# A minibinder interface with a Streptomyces TetR regulator

The target is a transcriptional regulator from Streptomyces containing a TetR C-terminal domain of the Proteobacteria type.

Target sequence: MVHDSASQVADAFIATVQEQVTGADPQADLLALGHAFVGQRTQFPEHFAMMQQIMAEVQHFPASVIDTWQQAGPLRVQHEVARRLEQLTEAGLLHIEDPALGTLHFIALVSSEISVRPYGSPPLSPARMRDCVTRAVDTFLHGYGTARGTK

Starting minibinder sequence: PSRREQIAEARAFEERQRQRYLREKAELARALPRAGGAGRERVLKLQREAARRFSIIAAMVKRALERLQ

A model of the two together, with the target as the first chain:
Amino acid sequence: MVHDSASQVADAFIATVQEQVTGADPQADLLALGHAFVGQRTQFPEHFAMMQQIMAEVQHFPASVIDTWQQAGPLRVQHEVARRLEQLTEAGLLHIEDPALGTLHFIALVSSEISVRPYGSPPLSPARMRDCVTRAVDTFLHGYGTARGTK
Amino acid sequence: PSRREQIAEARAFEERQRQRYLREKAELARALPRAGGAGRERVLKLQREAARRFSIIAAMVKRALERLQ
Repeated sequence: MVHDSASQVADAFIATVQEQVTGADPQADLLALGHAFVGQRTQFPEHFAMMQQIMAEVQHFPASVIDTWQQAGPLRVQHEVARRLEQLTEAGLLHIEDPALGTLHFIALVSSEISVRPYGSPPLSPARMRDCVTRAVDTFLHGYGTARGTK
Repeated sequence: PSRREQIAEARAFEERQRQRYLREKAELARALPRAGGAGRERVLKLQREAARRFSIIAAMVKRALERLQ
């Protein structure tokens, strides 16, 4: 099999988004994107645990190896998020002047409690993860939603 | 670097990671008979993690080599 785990993770994310994101309801779409994005770690726990170990040494990897891996996995996920935010913007439901930065803001907001936690913290409960995603989406809509998109 | 140089670099990198894995495998194999109880389970877990780490890196290198060729 030529596929690696990073490609499998990206494929699963894109498939979920294709099934759940309509382009017509910004709150529902952003919740689906956020849950799919943070849910990758629950869906592929061994992959993300091992990636944490490997990424600690990434500065020693050949650029060709890292670039190829990023293109097969993480960048595909980020580009799908960007594509869906652009879809909502084109529909007049979001207003994002800088699509790349808006995408990074969305990812940072939904990932905030995963990315910034005291060492030794227990895994977040499913309820807390849902609450974090809900609050992140609310915050994102206050910054990037239009009057139509935030009704 | 040239495509040829990138291929050589990726292969050399994989070989270094293979040797790291083989050293870790040997160290853990020596530790296993001395471990008891929870310590044995931790060594077995480390053995599985070392094998998985190298498997993932080898797959990353394989994908890079496929793009370079």

All structures and changes in binding described here are computed predictions, not laboratory measurements.

## Opposite target Phe61 and Met50

The first mutant, F13G, is predicted to bind worse than the starting design, which remains the baseline. Phe13, on the binder's first helix, lies against Phe61 and Pro62 in a target loop, whereas glycine only grazes Phe61. Binder Gln17 and Val61 pick up contacts with that ring, but apparently cannot replace a broad aromatic side chain.

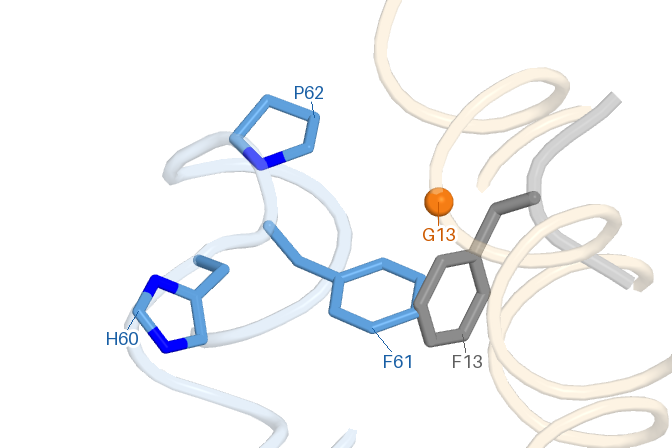
F13G beside target His60, Phe61 and Pro62, with the old side chain in gray, the new residue in orange and target residues in blue. Here and below, any dashes link polar atoms that lie close in one sampled model; the description keeps to bonds found in a majority of the models.

With R52L, on the binder's second helix, the modelled interaction gets stronger. Arginine and leucine both rest against target Met50, and the only change elsewhere is that binder Ile56 loses touch with target Met51. No new contact explains the gain, though an uncharged, hydrophobic side chain may be a better neighbor for methionine. This mutant becomes the baseline.

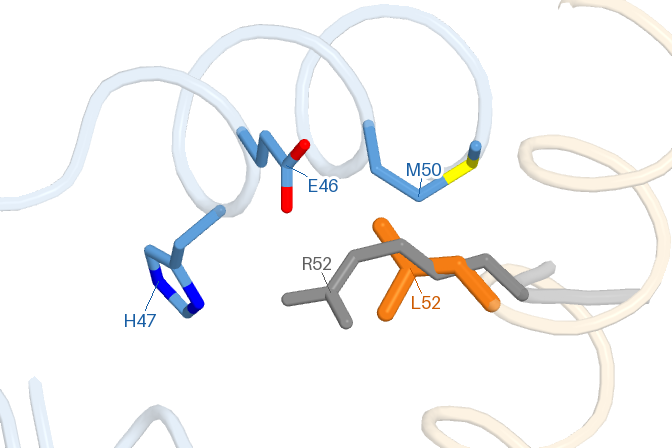
R52L with target Glu46, His47 and Met50.

F13Q brings a large predicted loss and is set aside. The baseline holds target Phe61 and Pro62 against binder Phe13, but the mutant cannot be placed reliably on the target, so its contacts are unknown. A flexible, polar amide is probably a poor substitute for the ring at this nonpolar patch.

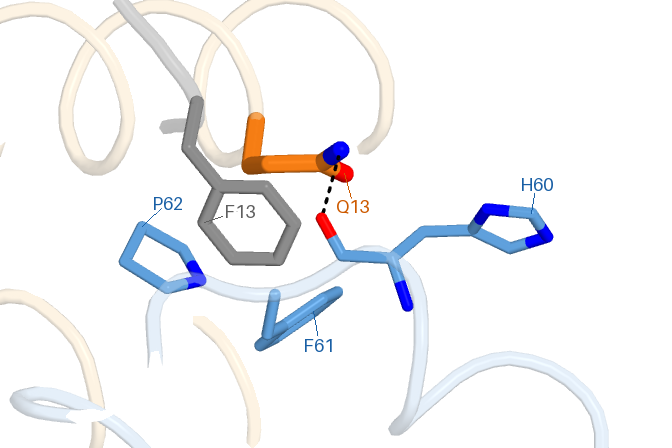
F13Q with target His60, Phe61 and Pro62.

L52M leaves predicted affinity about where it was. Methionine keeps the leucine's contact with target Met50 and also reaches target Glu46, to no evident benefit. The position seems to accept either a branched or a linear hydrophobic side chain, and the baseline keeps Leu52.

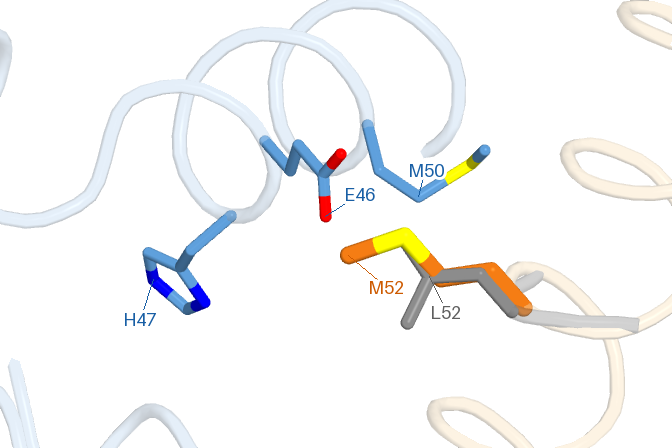
L52M alongside target Glu46, His47 and Met50.

## Near the target's N-terminus

S55E makes no appreciable difference to the modelled interaction. Binder Ser55, on the second helix, brushes target Val2 and His3, while glutamate brushes only Val2. The added charge finds no steady partner, which may be why it matters so little. Serine stays.

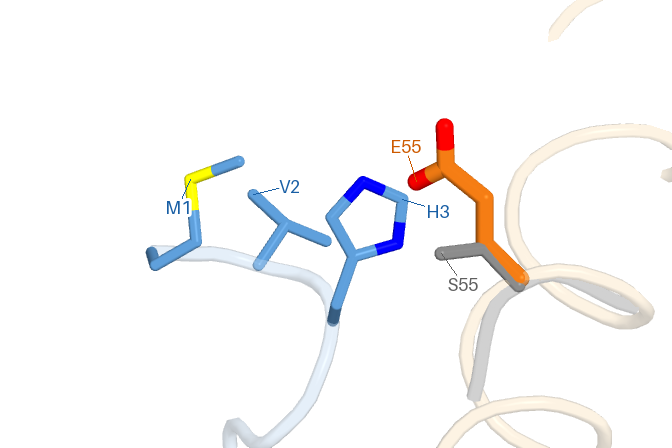
S55E near target Met1, Val2 and His3.

The K62R mutant is predicted to bind about as well as the baseline and is not adopted. Neither lysine nor arginine engages the target consistently from this part of the second helix. The exchange also preserves the positive charge, so the target presumably meets much the same surface.

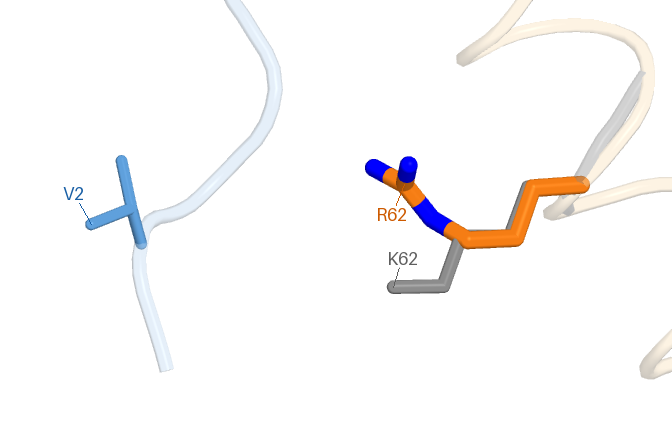
K62R shown with target Val2.

A58W yields neither a predicted gain nor a loss. Binder Ala58 only skims target Val2, and tryptophan, for all its size, forms no lasting contact, although binder Leu52 now reaches target Glu46. A large ring probably offers little without a surface to bury itself against. Alanine is retained.

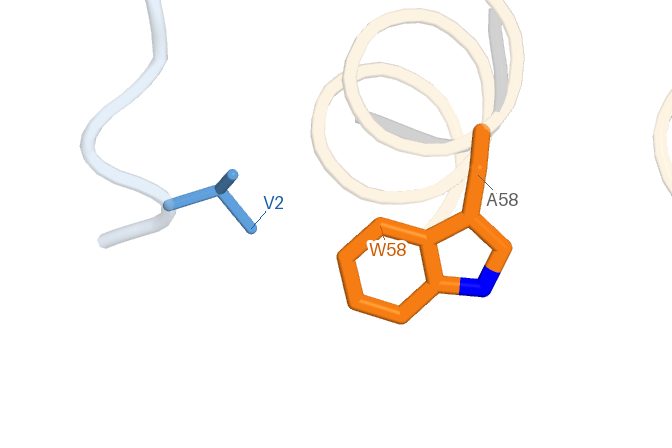
A58W shown with target Val2.

## Along the target's helices

Predicted affinity is lower with R67M, near the end of the binder's second helix. Arg67 lightly touches target Thr68 and Gln71. Methionine settles more closely against Thr68, while binder Arg63 loses its contact with target Ala72. This edge of the interface may prefer a charged, hydrogen-bonding group to closer nonpolar packing, and the baseline keeps its arginine.

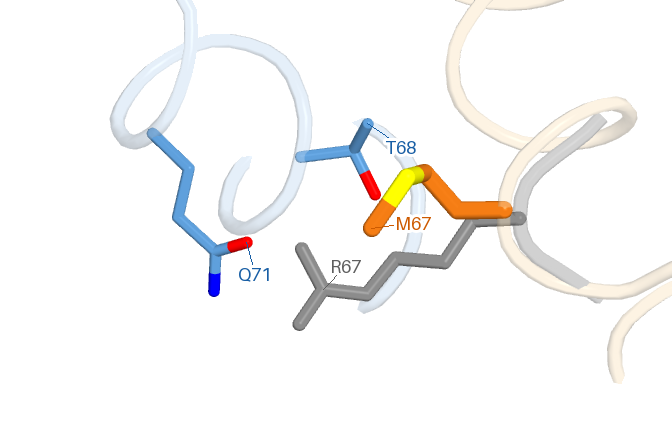
R67M beside target Thr68 and Gln71.

M60Y leaves the modelled interaction about as strong as before. Binder Met60 sits among target Phe61, Val65 and Trp69. Tyrosine keeps Trp69 but trades the others for target Met51, Thr68 and Leu75, and the binder shifts. Binder Phe13, Leu52 and Ile56 gain contacts with target Val65, Glu46 and His47, respectively, while binder Arg63 leaves target Ala72. The gains and losses appear to balance, and Met60 stays.

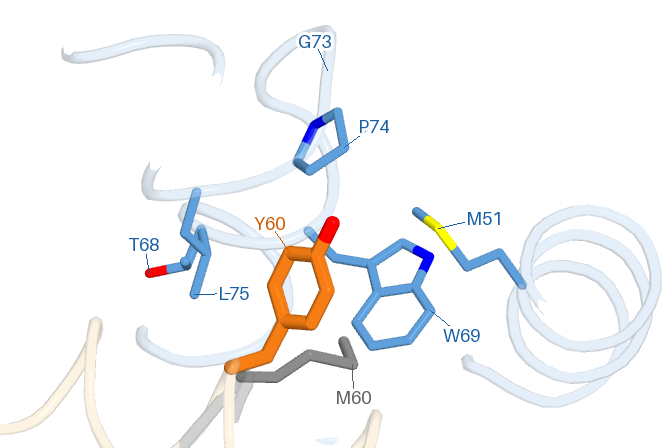
M60Y with target Met51, Thr68, Trp69 and Leu75, the old binder superimposed on the new pose.

I56M gives a predicted gain. Binder Ile56 touches target Met50 and Ile54, and methionine keeps both while extending to target His3, His47 and Met51. The target's N-terminus also engages more closely: its His3 meets binder Leu52 and forms a backbone-to-backbone hydrogen bond with binder Ser55, and its Val2 meets binder Ala59.

Isoleucine branches next to the backbone and has limited reach, so the longer, more flexible methionine probably fills this space better. The baseline is now R52L/I56M.

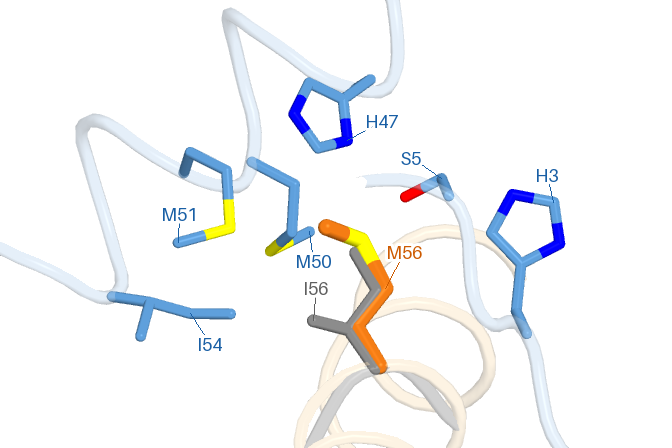
I56M among target His3, His47, Met50, Met51 and Ile54.

The R63N mutant is predicted to bind better. Binder Arg63 forms a salt bridge with target Asp4 and lies along target Thr68 and Ala72, whereas asparagine makes only a glancing contact with Thr68. Binder Ser55 also loses its hydrogen bonding to the backbone of target His3, and binder Ala58 parts from target Val2. In exchange, binder Leu52 reaches target Glu46, binder Ile57 meets target Ile54, and binder Arg67 hydrogen-bonds to target Thr68.

One reading is that the shorter side chain lets the second helix seat better against the target's helices, outweighing the lost salt bridge. The baseline becomes R52L/I56M/R63N.

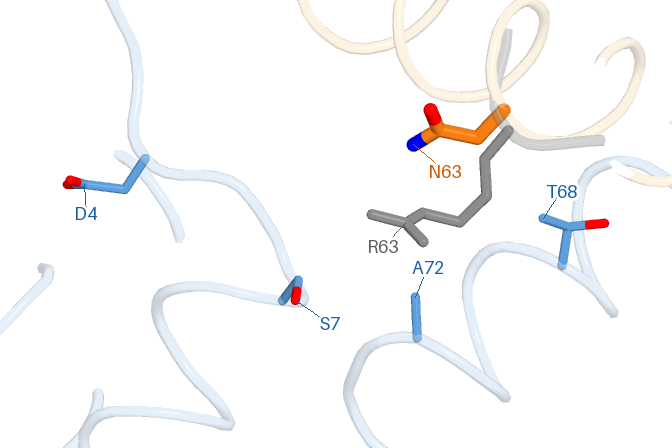
R63N with target Asp4, Ser7, Thr68 and Ala72.

With R53Y, the modelled interaction gets weaker. Binder Arg53 does double duty, lying across target Met50 and Ile54 while its charged tip pairs with target Glu57. Tyrosine keeps the nonpolar contacts and adds target Gln53, but offers Glu57 only a hydrogen bond. Binder Leu52 and Ile57 also lose target Glu46 and Ile54, respectively. The charge pairing probably matters here, and Arg53 is kept.

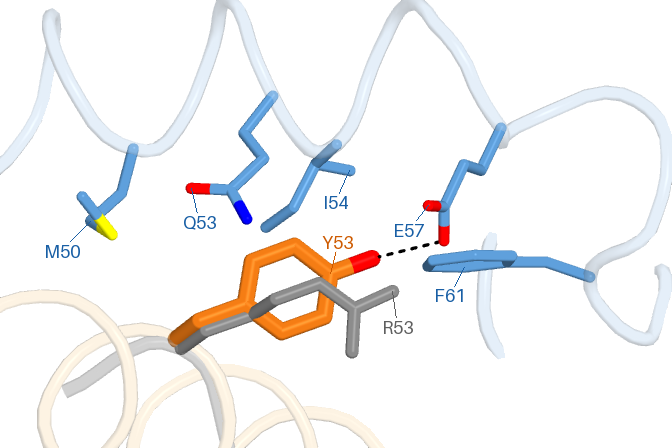
R53Y facing target Met50, Gln53, Ile54 and Glu57.

## Around target Val65, Phe61 and Met50

Predicted affinity is much lower for A64G. The methyl group of binder Ala64 fits against target Val65 and Thr68, while glycine scarcely reaches Thr68. The binder shifts, and its first helix gains contacts with target Ser64 and Val65. On its second helix, Ile57 loses target Phe61, Val61 loses target Val65, and Arg67 loses its hydrogen bond to target Thr68. Glycine likely both removes a snug contact and loosens the helix, so alanine stays.

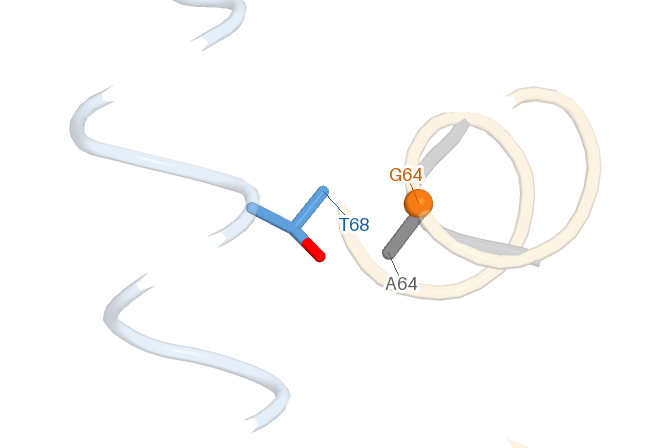
A64G beside target Thr68, the old binder superimposed on the new pose.

F13Q, now made in the R52L/I56M/R63N baseline, is predicted to bind far worse and is again set aside. Glutamine keeps the phenylalanine's contact with target Phe61, joined by binder Gln17, but loses target Pro62. Binder Arg53 also exchanges its salt bridge to target Glu57 for a hydrogen bond to target Gln53. The changes on the second helix do not seem to relieve the need for a nonpolar cover over this loop.

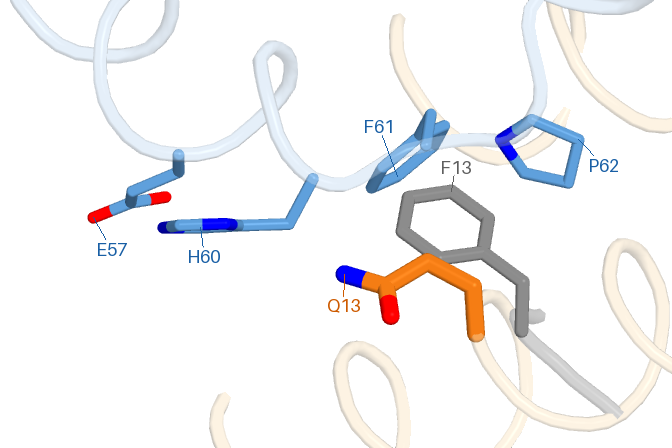
F13Q with target Glu57, His60, Phe61 and Pro62.

R48M results in a predicted loss. Neither side chain makes a persistent contact with the target from this second-helix position, and the only difference is that binder Leu52 no longer reaches target Glu46. The contacts do not really explain the result, though a longer-range effect of the positive charge is possible. The baseline retains Arg48.

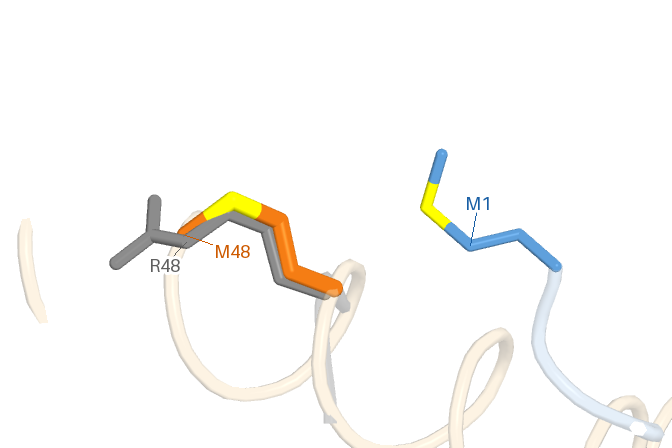
R48M shown with target Met1.

The modelled interaction gets much weaker with V61L. Valine and leucine at this binder position both touch target Val65, and binder Ser55 even gains a hydrogen bond to the backbone of target His3, so the contacts leave the loss unexplained. The longer leucine may disturb a fit that suits the compact valine, which is retained.

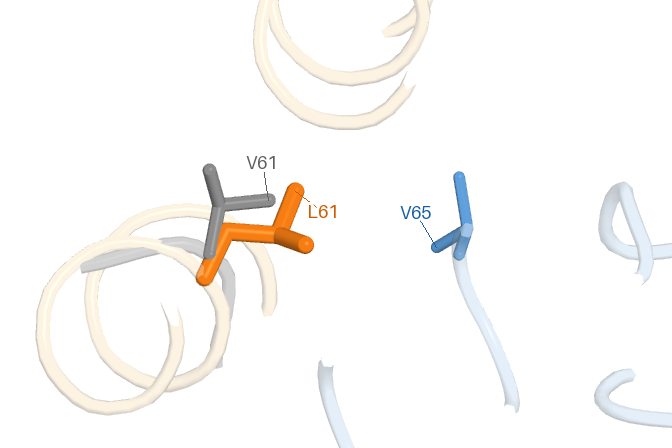
V61L beside target Val65, the old binder superimposed on the new pose.

M56F lowers predicted affinity. Binder Met56 now touches target His3, Met50 and Met51. Phenylalanine gives up His3 but adds target His47, Ile54 and Trp69, and binder Gln6 gains target Ser64. Nearby, however, binder Glu49 and Leu52 both lose target Met50, and Leu52 also loses target Glu46. The rigid ring seems to make its own contacts at its neighbors' expense, and methionine stays.

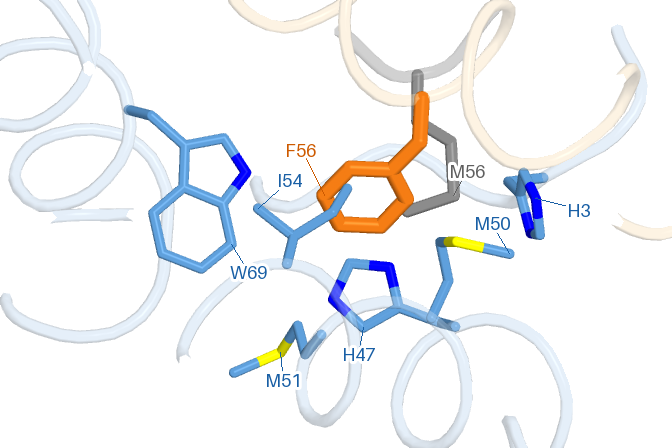
M56F among target His3, His47, Met50, Met51, Ile54 and Trp69.

## The interface as a whole

The best design of the series is R52L/I56M/R63N. It is predicted to bind far better than the starting design, and its interface is modelled with confidence.

Final minibinder sequence: PSRREQIAEARAFEERQRQRYLREKAELARALPRAGGAGRERVLKLQREAALRFSMIAAMVKNALERLQ

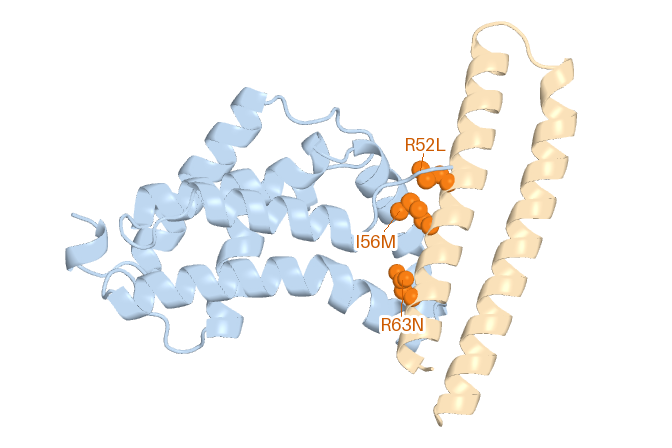
The final complex, with the target in pale blue, the binder in pale orange and side chains that differ from the start as orange spheres.

The predictions favor a binder that covers the target's nonpolar surface with side chains of well-matched size. Phenylalanine suits binder position 13, over target Phe61 and Pro62. Around target Met50 and Met51, the preference is for leucine or methionine at binder position 52 and a flexible methionine at 56. Against target Val65, compact Val61 and Ala64 are favored on the binder, while position 60, facing target Trp69, accepts methionine or, with a shift in pose, tyrosine.

Among the binder's polar residues, the predictions favor Arg53 paired with target Glu57, Arg67 beside target Thr68, and the shorter asparagine over arginine at 63. They also favor keeping binder Arg48, despite its lack of direct contact. The mutations tried at binder positions 55, 58 and 62 make little predicted difference.

The changes to avoid most, by predicted affinity, are glutamine at binder position 13, leucine at 61 and glycine at 64. The predictions also disfavor glycine at 13, phenylalanine at 56, tyrosine at 53, and methionine in place of arginine at 48 or 67.